Client: My target is Cys-tRNA(Pro)/Cys-tRNA(Cys) deacylase: MVEGNRRRYNAHMSKAKHVSETPATQFLRRNKVEFGEHPYDYVEHGGTEESARQLGVDEHRVVKTLVMEDEHSKPLIVLMHGDRTVSTKNLARQTGAKRIEPCKPEVANRHSGFLVGGTSPFGTKKAMPVYVESSILDLDTIYLNGGRRGYLVSIRPSVLTELLRAKPVQCASVD

The starting minibinder is: MSVVDWVEEFLRVPDGLDYLETYLVNRLGKMSPAERRRVERLVERFFRRHGLRLRRYLRRFRRR

In silico complex, binder last:
Amino acid sequence: MVEGNRRRYNAHMSKAKHVSETPATQFLRRNKVEFGEHPYDYVEHGGTEESARQLGVDEHRVVKTLVMEDEHSKPLIVLMHGDRTVSTKNLARQTGAKRIEPCKPEVANRHSGFLVGGTSPFGTKKAMPVYVESSILDLDTIYLNGGRRGYLVSIRPSVLTELLRAKPVQCASVD
Amino acid sequence: MSVVDWVEEFLRVPDGLDYLETYLVNRLGKMSPAERRRVERLVERFFRRHGLRLRRYLRRFRRR
């Protein structure tokens, strides 16, 4: 199938790196969400600092998707600014859990259906409650993993509350 | 499972560092000084061996 520019079907090819669909982009398209695509050269252990640098965006706008678990091993997702960490004590208090910890990588992969480094809150294998640091909702554009390492999507934050029913929390750690 | 075992699990995965940072920051008050030093050395060796700069949030771990 030709992914052409509709204005210049025969004269102009897309300038963006061609990226195969992921469960995340399929979920977004099925729900008619407009999103930007931002492939980059994946660097092991680079994190959101590296992806932000390559895209030329503020790391504060790049959002980490972390799969966590409560004291009963029930999974949940927390969305946090790339330049902040999660207070699990504050998150536990606001979710009504006794204890919350990050999942081990293998467990996180199993719950989400993605690999760590490409985890998206969109199109997860299992439905999980989604919590979002409330200050993320104040931004005009955010960048999240698009379901593959080296690939971010950009959206308006309202997609998180409208599509995922993400619940606002205040769990960023003080440095 | 020990704290050292957890650290090694997160380090084994290419982008496990966000999970490691979350884990360690929330454990600052729960580790003995000896455990903290062992974890710090393990993380520093890993970063040095891989030519990585110590990430900003892991520096908070060392100050305590």
């Amino acid at each position: 199938m030709v992914e052409g520019n509709r204005r210049r079907y025969n004269a102009h090819m897309s300038k963006a790196k061609h990226v195969s669909e992921t469960p995340a982009t399929q979920f977004l398209r099925r729900n008619k969400v407009e999103f930007g695509e931002h492939p980059y050269d994946y660097v092991e252990h680079g994190g959101t600092e590296e992806s932000a640098r390559q895209l030329g965006v503020d790391e504060h706008r790049v959002v980490k998707t972390l799969v966590m678990e409560d004291e009963h091993s029930k999974p949940l997702i927390v969305l946090m600014h790339g330049d902040r960490t999660v207070s699990t004590k504050n998150l536990a208090r606001q979710t009504g859990a006794k204890r919350i910890e990050p999942c081990k990588p293998e467990v996180a992969n199993r719950h989400s259906g993605f690999l760590v480094g490409g985890t998206s809150p969109f199109g997860t294998k299992k439905a999980m409650p989604v919590y979002v640091e409330s200050s993320i909702l104040d931004l005009d554009t955010i960048y999240l993993n698009g379901g593959r390492r080296g690939y971010l999507v950009s959206i308006r934050p309202s997609v998180l509350t409208e599509l995922l029913r993400a619940k606002p929390v205040q769990c960023a750690s003080v440095d | 499972m020990s704290v050292v075992d957890w650290v090694e699990e997160f380090l084994r995965v290419p982008d496990g560092l966000d999970y490691l940072e979350t884990y360690l920051v929330n454990r600052l008050g729960k580790m003995s000084p000896a455990e903290r030093r062992r974890v710090e050395r393990l993380v520093e060796r890993f970063f040095r061996r891989h030519g990585l700069r110590l990430r900003r949030y892991l520096r908070r771990f060392r100050r305590r």

How does it sit?

Consultant: The structures are predicted, and the binding verdicts are computed from them, not measured. The binder's first helix lies against target K104 and P105, and the following loop meets target Y42 and H45. Its second helix contacts target L66, T88 and P102, while its tail reaches target D175. Each trial edits the best design so far, the template.

Client: Take E to W at position 9, Y to W at 19 and F to Q at 46. E9 grazes target P105, Y19 nestles among target L66, P102, A108 and V116, and F46 meets target H45. Before I order this, is it predicted to hurt binding?

Consultant: Yes, badly. No reliable pose emerges. Tryptophan may not fit where tyrosine hydrogen-bonds to target V67's backbone, but any of the edits could be responsible.

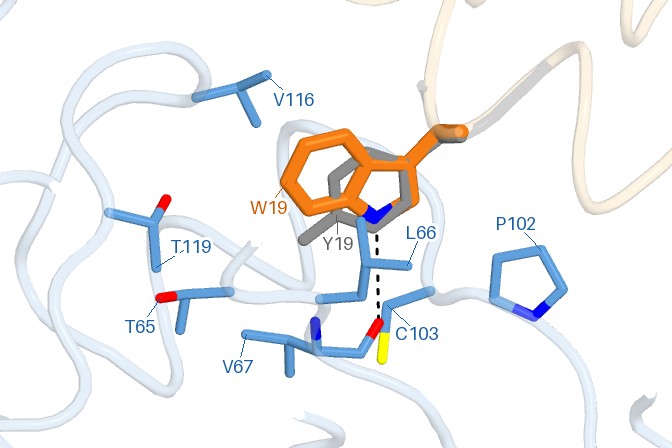
Y to W at position 19 near target L66, V67 and P102, with the old side chain gray, the new orange and the target's residues blue. These views use one predicted model apiece and draw its polar contacts as dashes; some don't hold up in repeat predictions, and the text doesn't count them.

Client: Does T to V at position 22, which touches target P102, make a better predicted binder?

Consultant: Yes, and it becomes the template. Valine keeps target P102 and adds V86. Replacing a hydroxyl with a methyl probably suits this nonpolar patch.

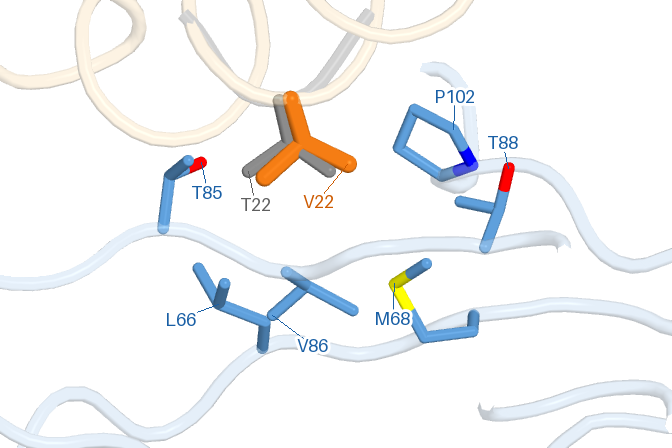
T to V at position 22 near target M68, V86 and P102.

Client: Consider W to R at position 6, E to V at 9 and L to R at 52, now beside target K104, P105 and H45 respectively. Would switching improve our hit?

Consultant: No, a large setback is predicted. The pose shifts and none of the new residues holds a steady contact. Lost packing may contribute, though no edit is isolated.

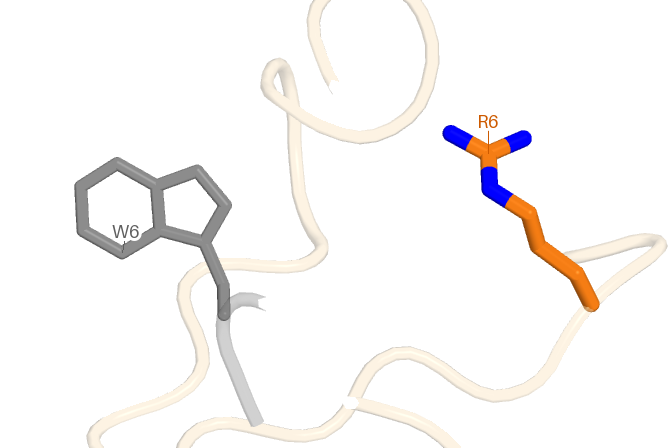
W to R at position 6, with the old binder laid onto the new pose and no target residue close enough to draw.

Client: Now Y to Q at position 23, N to L at 26 and L to M at 52. Y23 meets target P102, N26 hydrogen-bonds to target V86 and T88, and L52 meets target H45. Might this bind more poorly?

Consultant: Yes, much poorer binding is expected. Q23 and M52 keep those partners, but L26 merely rests against target E101. The lost hydrogen bonds are a likely cost.

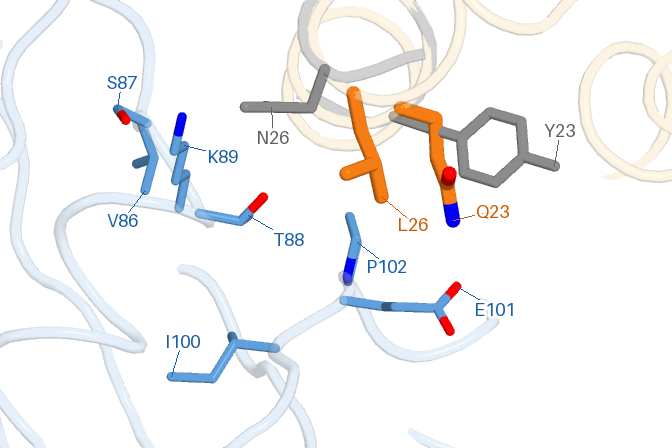
N to L at position 26 and Y to Q at 23 near target V86, T88 and P102.

Client: What about L to F at position 17, Y to E at 23 and R to K at 60? The originals contact target H45, P102 and D175 respectively. Before ordering, should I expect harm?

Consultant: Yes, predicted binding suffers greatly. F17 has no stable contact, K60 lacks arginine's salt bridge, and E23 sits near target E101, probably repelling it.

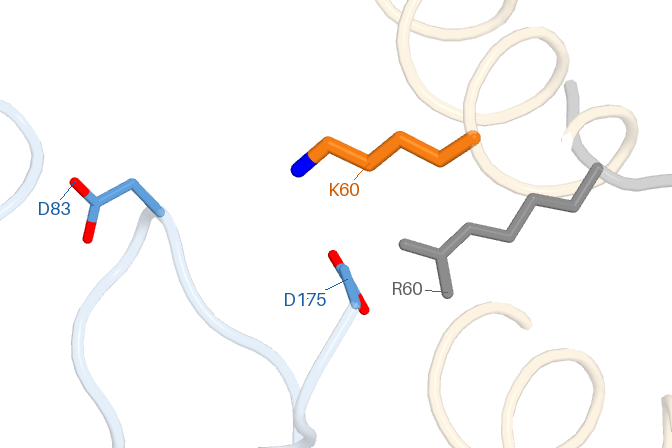
R to K at position 60 near target D83 and D175, with the old binder laid onto the new pose.

Client: Do E to Y at position 21, V to N at 22 and F to Y at 46 make a better binder? E21 touches target T85, V22 target V86 and P102, and F46 target H45.

Consultant: No, a far worse one in prediction. Y21 keeps its contact and Y46 adds a hydrogen bond to target H45, but N22 only skims target M68 and V86. Polarity at 22 again seems unsuitable.

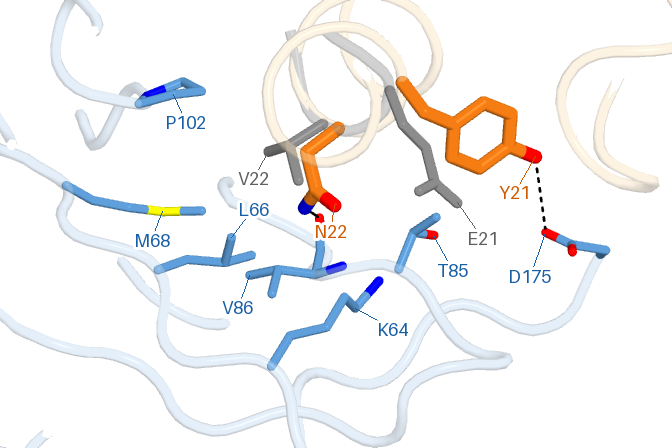
V to N at position 22 and E to Y at 21 near target T85, V86 and P102.

Client: Would V to L at position 13, F to T at 46 and R to Y at 60 improve on the template? V13 touches target P105 and V116, F46 target H45, and R60 target D175.

Consultant: No, expect a setback. L13 loses target V116, T46 loses target H45, and Y60 cannot form the salt bridge. Each loss could contribute.

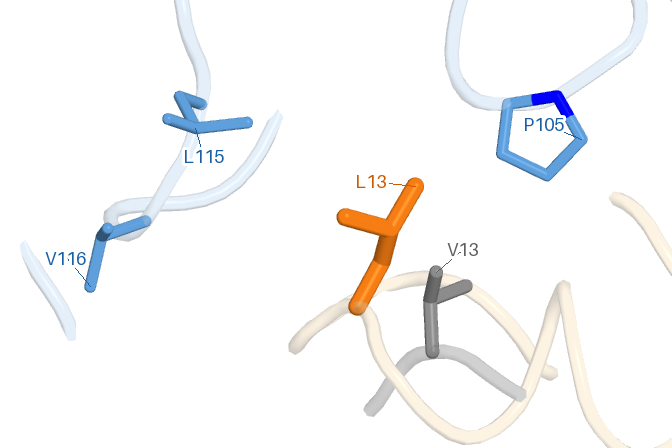
V to L at position 13 near target P105, L115 and V116.

Client: Might W to Y at position 6, which lies against target K104, weaken binding?

Consultant: No; predicted binding is similar, and the template stays. Tyrosine also rests on that lysine, so either ring apparently serves.

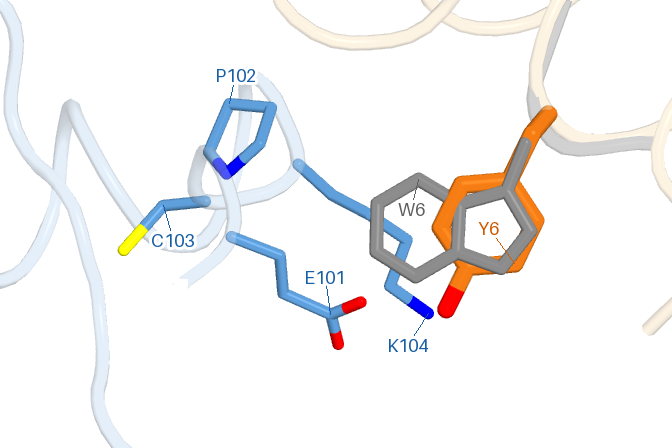
W to Y at position 6 near target E101 and K104.

Client: Take D to G at position 15, V to Y at 25 and H to N at 50. D15 hydrogen-bonds to target Y42 and G47, V25 touches target T85, and H50 has no steady partner. Before I order, does this hurt?

Consultant: No, it is predicted to help, and all three edits enter the template. G15 bonds to target Y42 through its backbone, and N50 remains unengaged. Y25 spreads across target T85, V86, S87 and S173 and hydrogen-bonds to V174's backbone. That reach plausibly helps, though it is not isolated.

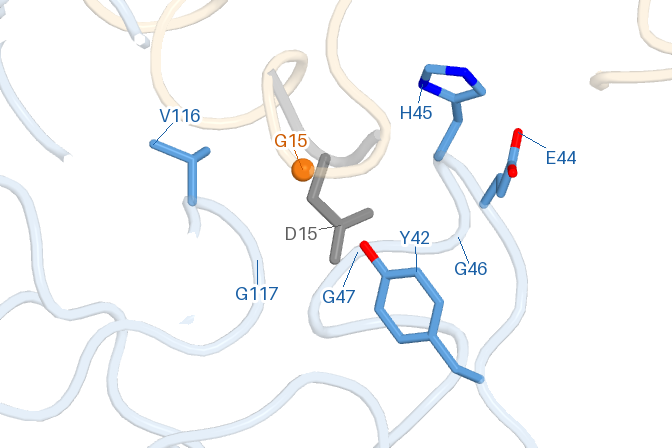
D to G at position 15 near target Y42, G47 and G117.

Client: Do V to T at position 13, G to A at 16 and E to R at 21 make a better binder? V13 touches target P105 and V116, G16 grazes that valine, and E21 salt-bridges target K64.

Consultant: No, the prediction is about the same, so the template stays. T13 loses target V116, while A16 brushes target P105 and V116. R21 faces target K64's like charge but bonds to target G82's backbone, perhaps compensating.

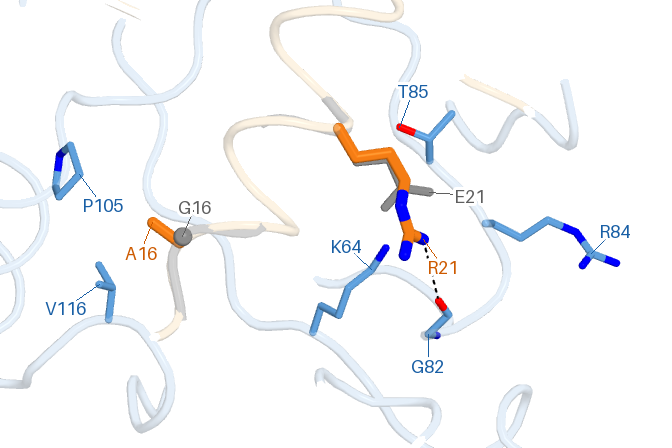
E to R at position 21 and G to A at 16 near target K64, G82 and V116.

Client: Would G to A at position 16 alone, beside target V116, improve our hit?

Consultant: No, it is a lateral change in prediction and is not kept. The added methyl only brushes target P105 and V116, apparently offering little.

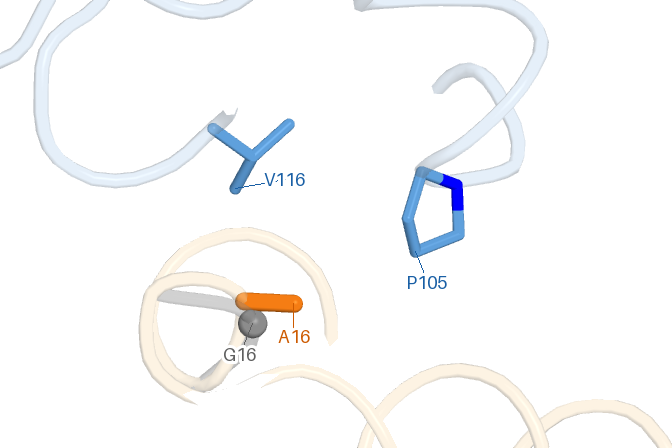
G to A at position 16 near target P105 and V116.

Client: Consider V to T at position 13, Y to D at 25 and L to D at 52. V13 meets target P105 and V116, Y25 the target's T85 and S173 patch, and L52 target H45. Might binding weaken?

Consultant: Yes, poorer binding is expected. T13 keeps its contacts, but D25 hardly reaches the patch, and D52 leaves target H45 to graze E49. Small acidic side chains probably cannot replace that packing.

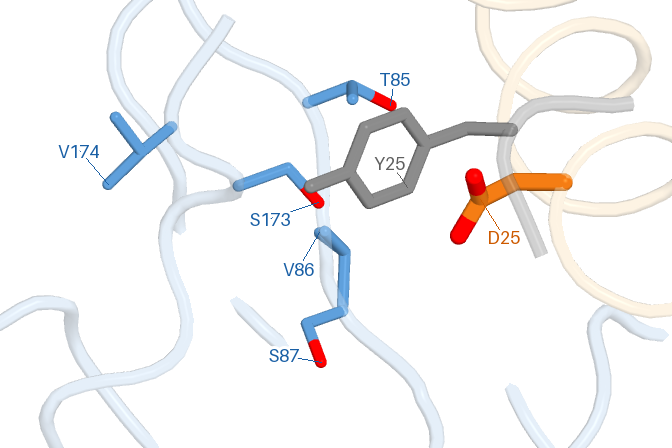
Y to D at position 25 near target T85, V86 and S173.

Client: Suppose I order L to P at position 11, G to N at 15 and G to I at 16. L11 grazes target H45, G15 bonds to target Y42, and G16 grazes target V116. Any harm?

Consultant: Yes, predicted binding suffers. P11 gains a backbone hydrogen bond to target H45, but N15 loses the bond to target Y42, and I16 makes scant contact. Larger residues may distort this turn, since binder P14 also loses packing.

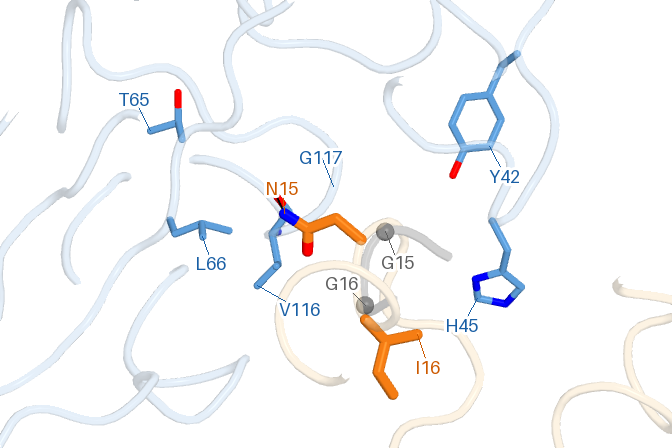
G to N at position 15 and G to I at 16 near target Y42, H45 and T65.

Client: Do W to K at position 6, Y to R at 19 and Y to H at 25 make a better binder? The current rings meet the target at K104, the L66 pocket and the T85 patch respectively.

Consultant: No, a much worse one is predicted. K6 salt-bridges target E101 and H25 bonds to target S173, but R19 loses target L66, V67 and A108. A charge probably suits that nonpolar pocket poorly.

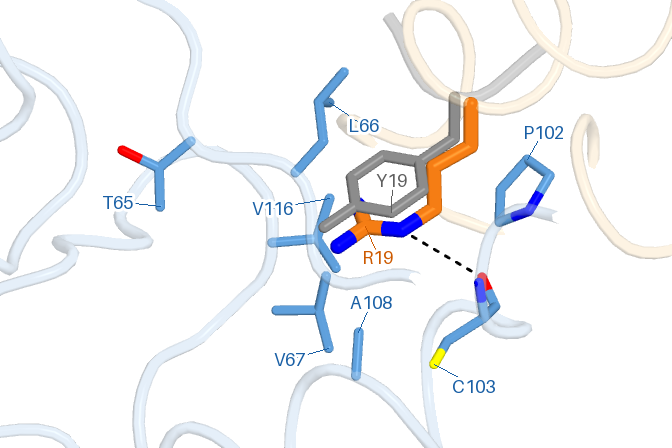
Y to R at position 19 near target L66, V67 and A108.

Client: Would E to N at position 21, N to Y at 26 and R to N at 55 improve on the template? E21 pairs with target K64, N26 bonds to target V86 and T88, and R55 lacks a steady partner.

Consultant: No, a setback is predicted. N21 trades its salt bridge for hydrogen bonds to target T85 and D175, and N55 stays unengaged. Y26 makes only glancing contacts, again suggesting that asparagine's hydrogen bonds matter there.

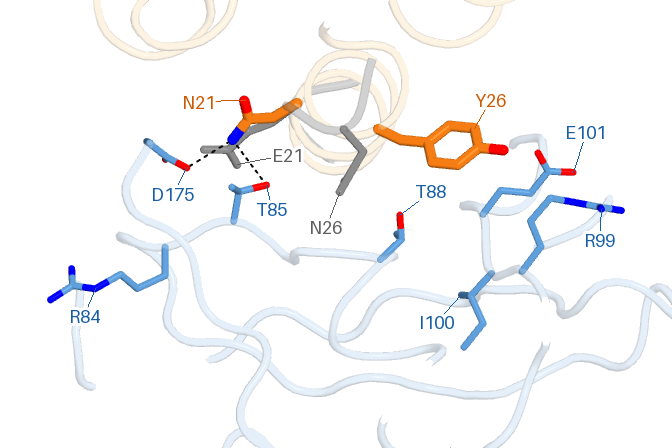
N to Y at position 26 and E to N at 21 near target T85, T88 and D175.

Client: Take W to R at position 6, F to Y at 10 and E to R at 21. W6 touches target K104, F10 target P102 and P105, and E21 target K64 and T85. Might this bind more poorly?

Consultant: No; it is expected to bind better, and all three edits are kept. R6 salt-bridges target E101, Y10 hydrogen-bonds to the target backbone at P102 and C103, and R21 bonds to target G82 and salt-bridges D175. These gains may outweigh the like charges of target K104 and K64 nearby. Both arginines appear in earlier trials that bring no gain, so context probably matters.

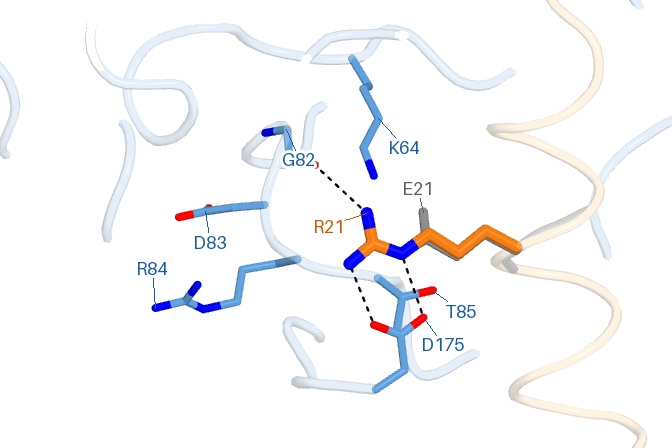
E to R at position 21 near target K64, G82 and D175.

Client: Which design is best overall?

Consultant: That one, with a confidently modelled interface and far better predicted binding than the start: MSVVDRVEEYLRVPGGLDYLRVYLYNRLGKMSPAERRRVERLVERFFRRNGLRLRRYLRRFRRR

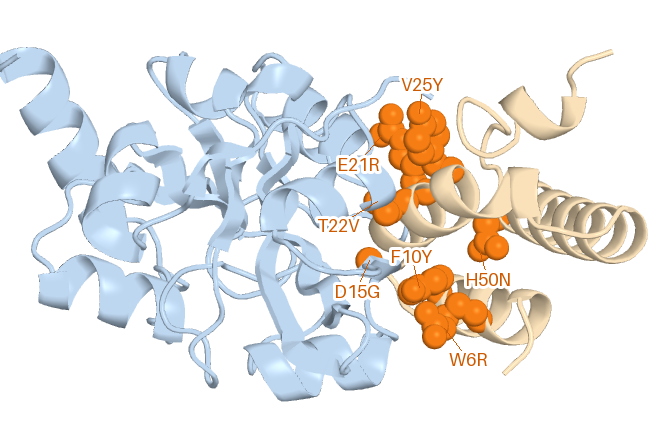
The final complex, with the target pale blue, the binder pale orange and side chains that differ from the start as orange spheres.

Client: What does this target want from a binder?

Consultant: The predictions favor a second helix with tyrosine at 19 for the nonpolar pocket, a small hydrophobic residue at 22, a broad aromatic at 25 and hydrogen-bonding asparagine at 26. They also favor V13, small residues at 15 and 16, and hydrophobic packing on target H45 from 17, 46 and 52. Binder R6, Y10 and R21 are favored as a set.

They disfavor replacing binder Y19 or N26, polarity at 22, acid at 23 or 25, and bulk in the turn, though most of those warnings rest on combined edits.